# Fitting a helical minibinder to a fungal peroxiredoxin

A surface that mixes flexible, charged side chains with small, rigid, less polar ones poses an awkward chemical problem. Its lysines and arginines are already well solvated by water, while its prolines, threonines and glycines offer only shallow relief for a partner to fit against. The site considered here was of this kind, on a thioredoxin-dependent peroxiredoxin from Dikarya, and the partner was a minibinder of 94 residues. All structures and verdicts on binding below came from computational prediction, and none from experiment.

Target sequence: MEFQVGDCIPDLVLLNEDEQEVFLRKIIQDKGLIIFAYPKANTPGCTKQGCGFRDNYPKLMEANYEVLGVSYDSCRAQKNFKTKQNFPFHLLSDREGTLIQALGARKPDGKLFRSHWVFERGTGKCLKKCIGVKPLESVEDVISLVTK

Starting binder sequence: GYVPPNASPKMRSVVRRLERIDRRSLRRMVDALDAYEEGADEDDVDLLLADALEEAFTDSDEEFSFFMDLYASAFEERPDGARDVREAVRDALR

In the starting model, the binder met the target with its third and fourth helices. Helix 3 ran past the target's Pro39, Lys40 and Arg114 and the stretch from Thr43 to Gly45, while helix 4 approached Asn42, Pro44, Arg76, Asn80 and Lys84. Each candidate carried one mutation in the binder and was compared with the incumbent, the best design up to that point.

## Glutamate 76 to aspartate

Changing glutamate 76 to aspartate left predicted binding essentially unchanged. The binder's Glu76, on helix 4, had made no lasting contact with the target, whereas the shorter Asp76 formed a salt bridge with the target's Lys48. An exposed ion pair often gains little over the same charges surrounded by water, which may explain why the new contact brought no advantage. The starting design remained the incumbent.

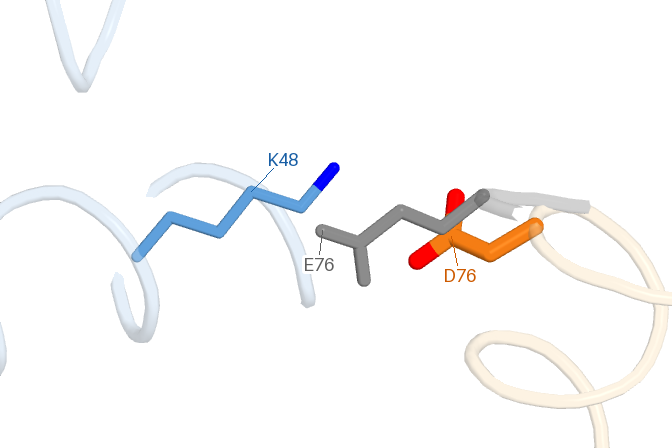
Glutamate 76 to aspartate beside the target's Lys48, with the old side chain in gray, the new one in orange and target residues in blue. Throughout, dashed lines are the polar contacts of just the one model drawn; the text goes by what most predictions agree on, which may be fewer bonds.

## Alanine 72 to arginine

The candidate with alanine 72 changed to arginine ranked lower and was set aside. The small methyl group of Ala72, on helix 4, had rested against the target's Pro44. With arginine there, the complex could not be modelled with confidence, so there were no new contacts to interpret. Plausibly, a long, positive side chain was a poor match for a spot close to both the proline ring and the target's positive Lys48.

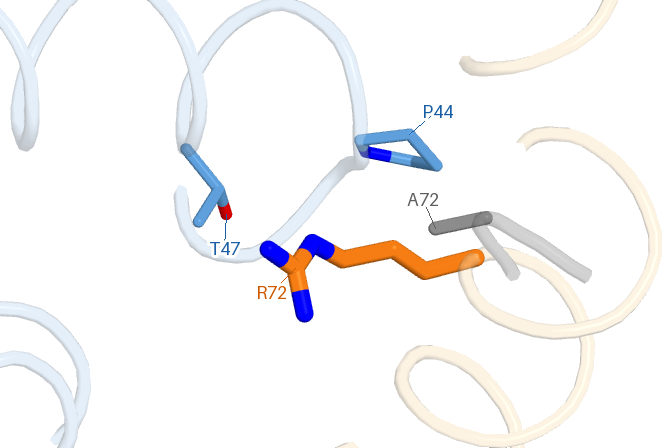
Alanine 72 to arginine, shown with the target's Pro44 and Thr47.

## Aspartate 43 to asparagine

Replacing aspartate 43 with asparagine was predicted to weaken binding. From helix 3, Asp43 had lain against the target's Pro39 and formed a salt bridge with its Arg114. Asparagine has nearly the same shape but no charge, and this candidate had no reliable binding pose. The likely inference was that the charge facing Arg114 helped hold the binder in place, and the aspartate stayed.

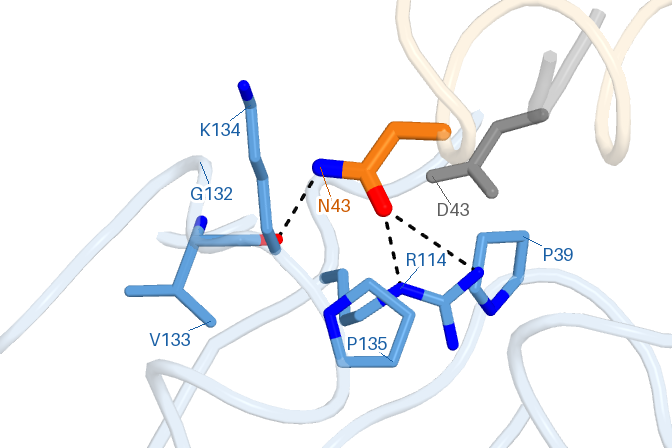
Aspartate 43 to asparagine among the target's Pro39, Arg114 and residues Gly132 to Pro135.

## Aspartate 61 to histidine

With aspartate 61 mutated to histidine, the candidate ranked about level with the incumbent. Asp61, on helix 4, had made a salt bridge with the target's Arg76 and a hydrogen bond to its Asn80. Histidine gave up the salt bridge, but it still hydrogen-bonded to Asn80 and also leaned against that residue. Either the added contact offset the loss or the ion pair had contributed little. The mutation was not carried forward.

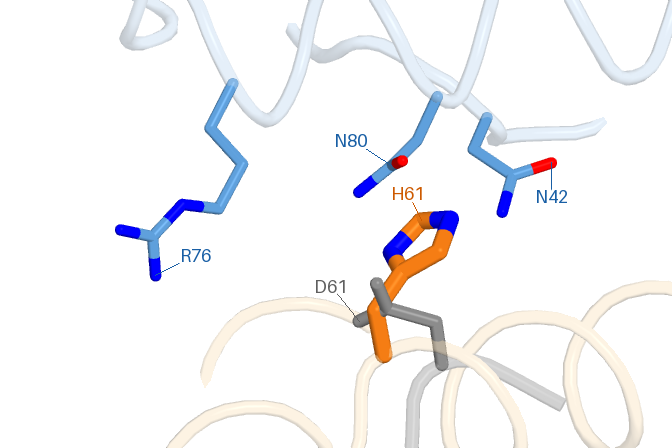
Aspartate 61 to histidine near the target's Asn42, Arg76 and Asn80.

## Aspartate 46 to methionine

Predicted binding was reduced when aspartate 46 became methionine. Asp46, on helix 3, had sat against the target's Thr43 and Pro44 and accepted a hydrogen bond from the backbone of Gly45. That glycine lies at the start of a target helix, where unpaired backbone NH groups make a natural site for a carboxylate. Methionine is a poor substitute in that role, which may be why the candidate's placement on the target was uncertain. The incumbent stood.

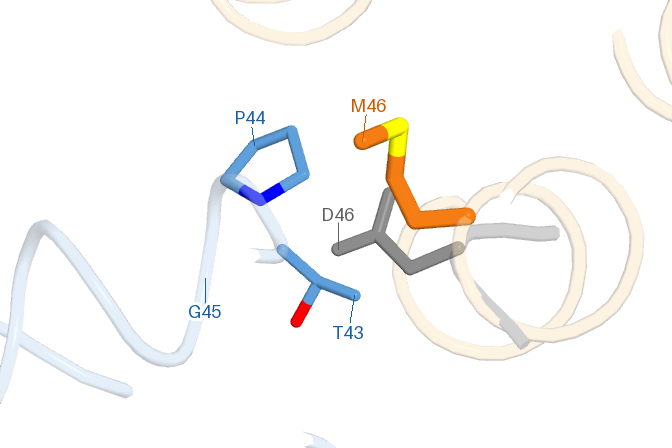
Aspartate 46 to methionine, with the variant laid onto the earlier design's pose beside the target's Thr43, Pro44 and Gly45.

## Glutamate 54 to aspartate

Shortening glutamate 54 to aspartate made no real difference to predicted binding. Both versions of this helix 3 residue formed a salt bridge with the target's Lys40, whose flexible side chain could presumably adjust to either length. Elsewhere, the binder's Asp43 lost its contact with the target's Pro39, at no evident net cost. Glutamate was retained.

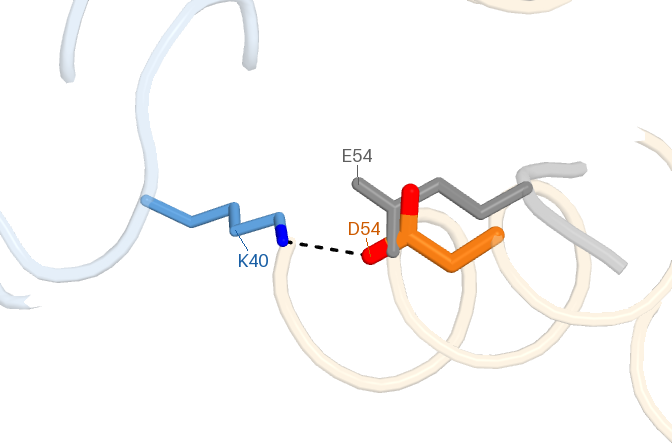
Glutamate 54 to aspartate opposite the target's Lys40.

## Aspartate 43 to glutamate

Mutating aspartate 43 to glutamate was predicted to impair binding. The negative charge that had paired with the target's Arg114 was preserved, but it now sat one methylene farther from the backbone, and no trustworthy pose emerged. Taken with the asparagine result, this suggested that the position needed both the charge and the short reach of aspartate, perhaps because the target's Pro39 left little room. Asp43 was kept.

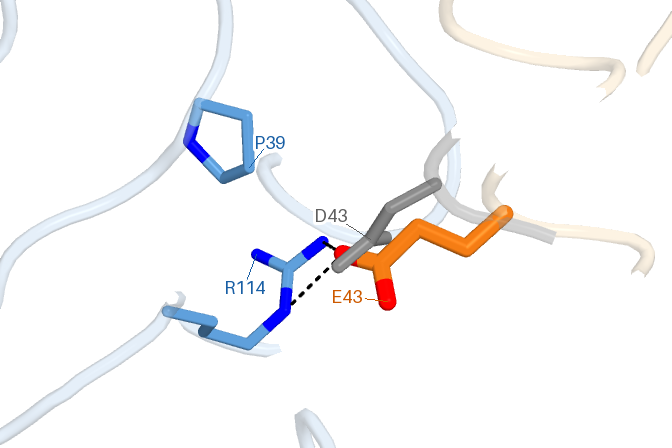
Aspartate 43 to glutamate, shown with the target's Pro39 and Arg114.

## Glutamate 63 to alanine

The mutation of glutamate 63 to alanine ranked higher, and this candidate became the incumbent. Neither side chain at this helix 4 position made a steady contact with the target, yet the binder shifted its pose. Its Asp41 gained a salt bridge with the target's Lys107, its Glu42 gained one with Lys134, and its Asp43 settled more closely against Arg114. In exchange, the binder's Asp46 drew away from the target's Thr43 and Pro44, and its Ala50 left Lys40.

The benefit therefore seemed indirect. Alanine favors helices, and removing a charge from an acidic stretch may have eased repulsion within the binder, but the contacts did not reveal why the pose moved.

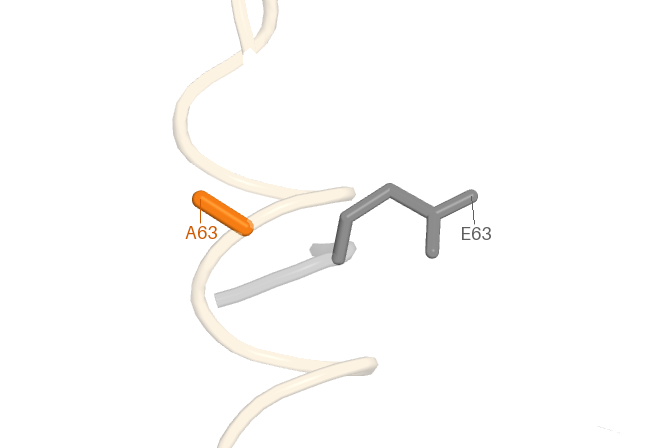
Glutamate 63 to alanine, with the old binder laid onto the new pose and no target residue close enough to be drawn.

## Glutamate 37 to aspartate

Exchanging glutamate 37 for aspartate left the ranking about where it was. This position, on helix 2, had no persistent contact with the target in either form. A neutral result was unsurprising for a mutation that conserved charge away from the interface, and it was not adopted.

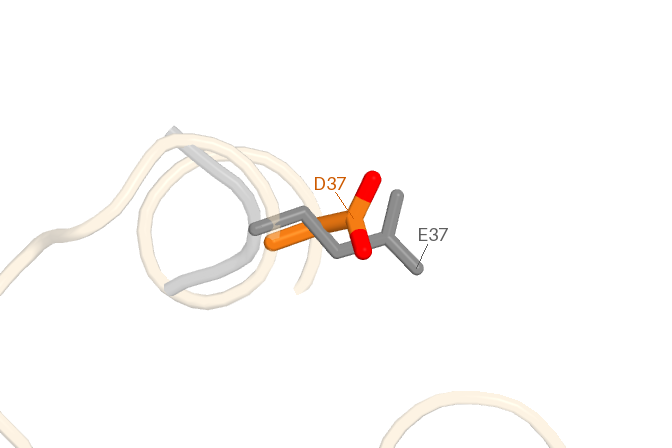
Glutamate 37 to aspartate, with no target residue near enough to appear.

## Aspartate 46 to isoleucine

Substituting isoleucine for aspartate 46 was predicted to weaken binding. In the shifted pose, Asp46 only grazed the target's Thr43, Pro44 and Gly45. Isoleucine did make contact with Thr43, but the binder's Glu42 lost its salt bridge to the target's Lys134, and its Asp43 lost its close fit against Arg114. As with methionine, a nonpolar side chain appeared ill suited to a site lined by backbone NH groups. The incumbent kept its aspartate.

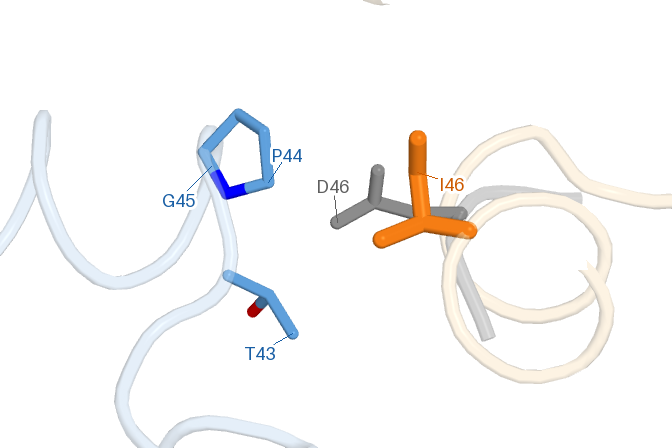
Aspartate 46 to isoleucine next to the target's Thr43, Pro44 and Gly45.

## Methionine 68 to glutamine

Turning methionine 68 into glutamine produced a candidate that ranked lower. In the incumbent, Met68 extended from helix 4 across the target's Pro44 and Thr47, whereas glutamine held only the Pro44 contact. The two side chains are similar in length, so the polar amide was probably a worse cover for the proline ring and threonine methyl group than the thioether had been. Methionine stayed.

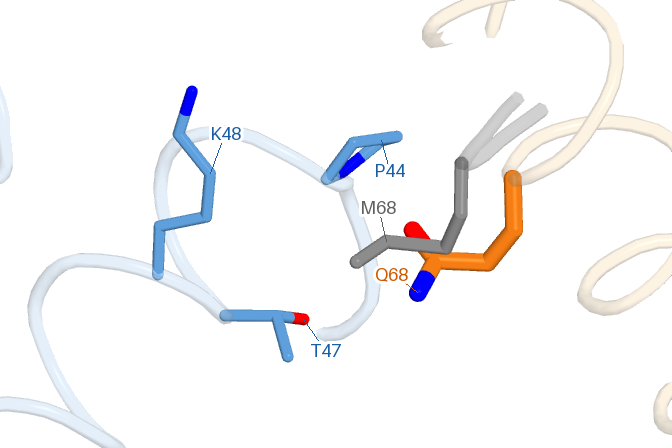
Methionine 68 to glutamine, shown with the target's Pro44, Thr47 and Lys48.

## Leucine 47 to methionine

Changing leucine 47 to methionine reduced predicted binding. From helix 3, Leu47 had nestled against the target's Pro39, Lys40 and Lys111; lysines can offer their hydrocarbon stems to such a side chain. Methionine kept only Pro39, and the binder's Ala50 regaining contact with the target's Lys40 did not make up the difference. Branched leucine seemed to fill this spot better than a linear chain, and it was retained.

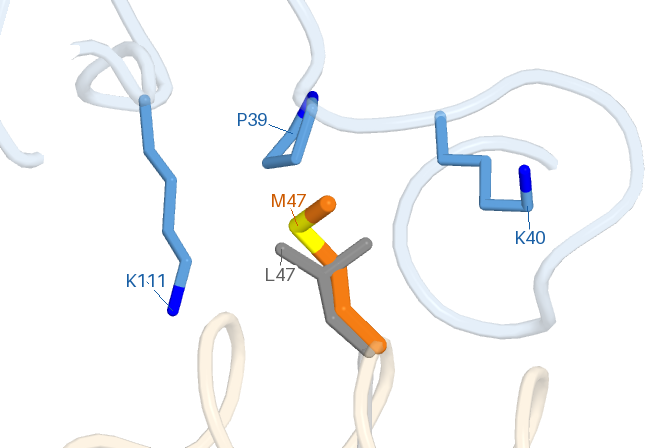
Leucine 47 to methionine among the target's Pro39, Lys40 and Lys111.

## Alanine 72 to aspartate

Replacing alanine 72 with aspartate was predicted to improve binding, making this candidate the new incumbent. Since the shift in pose, Ala72 had had no steady partner on the target. Asp72 formed a salt bridge with the target's Lys48, and the binder's Met68 also came against that lysine. The binder's Glu76, which had engaged Lys48 in the shifted pose, let go of it.

The lysine thus changed partners, and position 72 apparently held it in a better place. A preference for negative charge here also fitted the earlier result with arginine, although that had been obtained in the starting design.

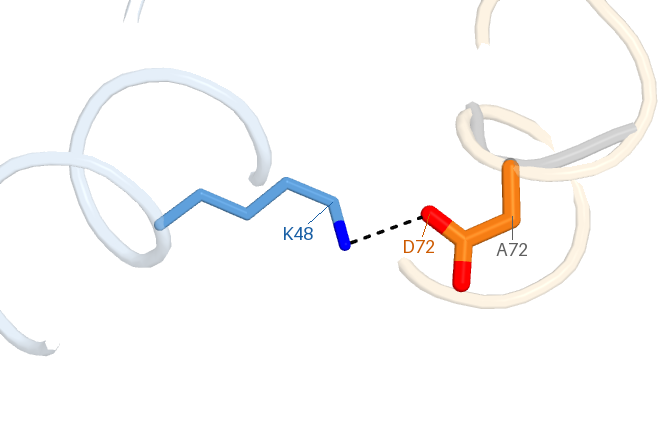
Alanine 72 to aspartate facing the target's Lys48.

## Aspartate 41 to serine

Predicted binding held roughly steady when aspartate 41 was mutated to serine. Asp41, in the loop before helix 3, had formed a salt bridge with the target's Lys107, which serine merely brushed. This pairing between two loops seemed dispensable, perhaps because it was mobile and exposed to water. The incumbent was unchanged.

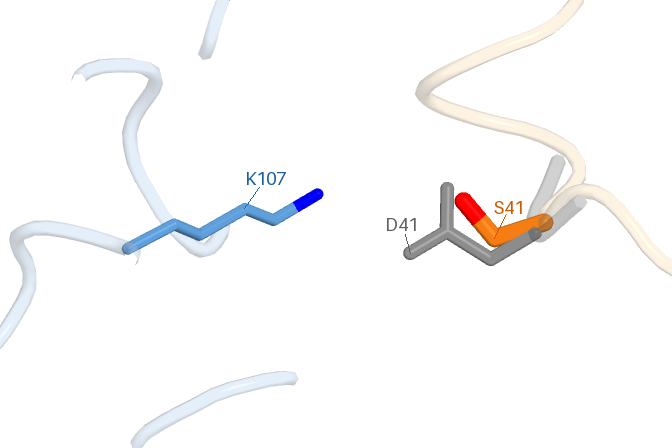
Aspartate 41 to serine near the target's Lys107.

## Aspartate 46 to glutamate

Lengthening aspartate 46 to glutamate was predicted to strengthen binding, and the mutation was kept. Where aspartate had only skimmed the surface, Glu46 lay against the target's Thr43 and Pro44, accepted a hydrogen bond from the Gly45 backbone and formed a salt bridge with Arg114. The binder's Met68 lost its contact with the target's Lys48, but the balance was favorable.

The extra methylene appeared to restore the contacts surrendered when the pose shifted, while also bringing the charge within reach of the arginine. Alongside the methionine and isoleucine results, this pointed to a need for a carboxylate of the appropriate length.

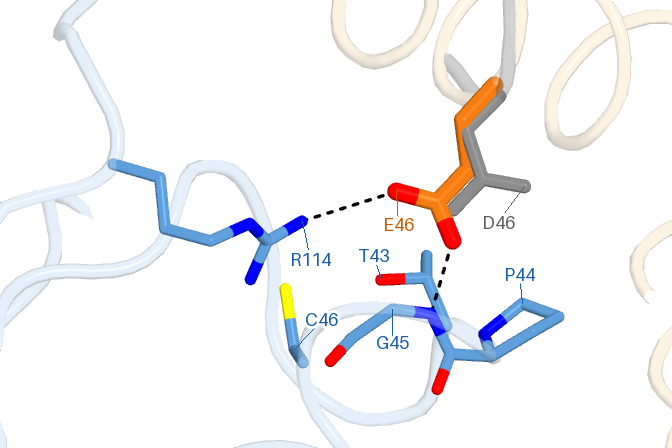
Aspartate 46 to glutamate with the target's Thr43, Pro44, Gly45, Cys46 and Arg114.

## The resulting design

The best design overall combined glutamate 63 to alanine, alanine 72 to aspartate and aspartate 46 to glutamate. It ranked far higher than the starting design, and its interface was predicted with confidence.

Final binder sequence: GYVPPNASPKMRSVVRRLERIDRRSLRRMVDALDAYEEGADEDDVELLLADALEEAFTDSDEAFSFFMDLYDSAFEERPDGARDVREAVRDALR

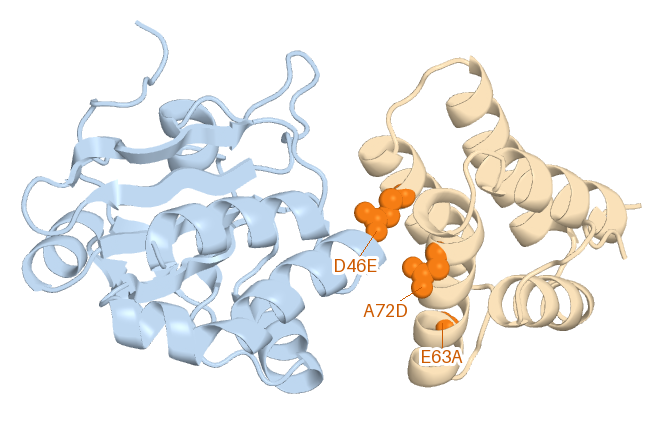
The whole final complex, with the target in pale blue, the binder in pale orange and the side chains that differ from the start as orange spheres.

## What this target asks of a binder

The predictions favored carboxylates placed precisely around the target's Arg114 and Gly45 backbone. Binder position 43 did best with aspartate, and position 46, in the final pose, with the longer glutamate. Aspartate at position 72 was the preferred partner for the target's Lys48.

Nonpolar contacts complemented these charges. The models favored leucine at binder position 47, against the target's Pro39, Lys40 and Lys111, and methionine at position 68, over Pro44. In the final model, the binder's Phe67 and Tyr71 also surrounded Pro44, and its Phe64 met the target's Thr47 and Lys84, although none of these aromatic residues was varied.

Peripheral salt bridges appeared more forgiving, since mutations at binder positions 41, 54 and 61 had little predicted effect. The binder's Glu42 and Asp44 paired with the target's Lys134 and Lys107 but went untested, and Asp44 also lay close to the like charge of the target's Asp109. Alanine at position 63 was favored despite making no steady contact.

The predictions argued against neutralizing or lengthening Asp43, placing a nonpolar side chain at 46 or arginine at 72, making position 68 polar, and trading the branched leucine at 47 for methionine.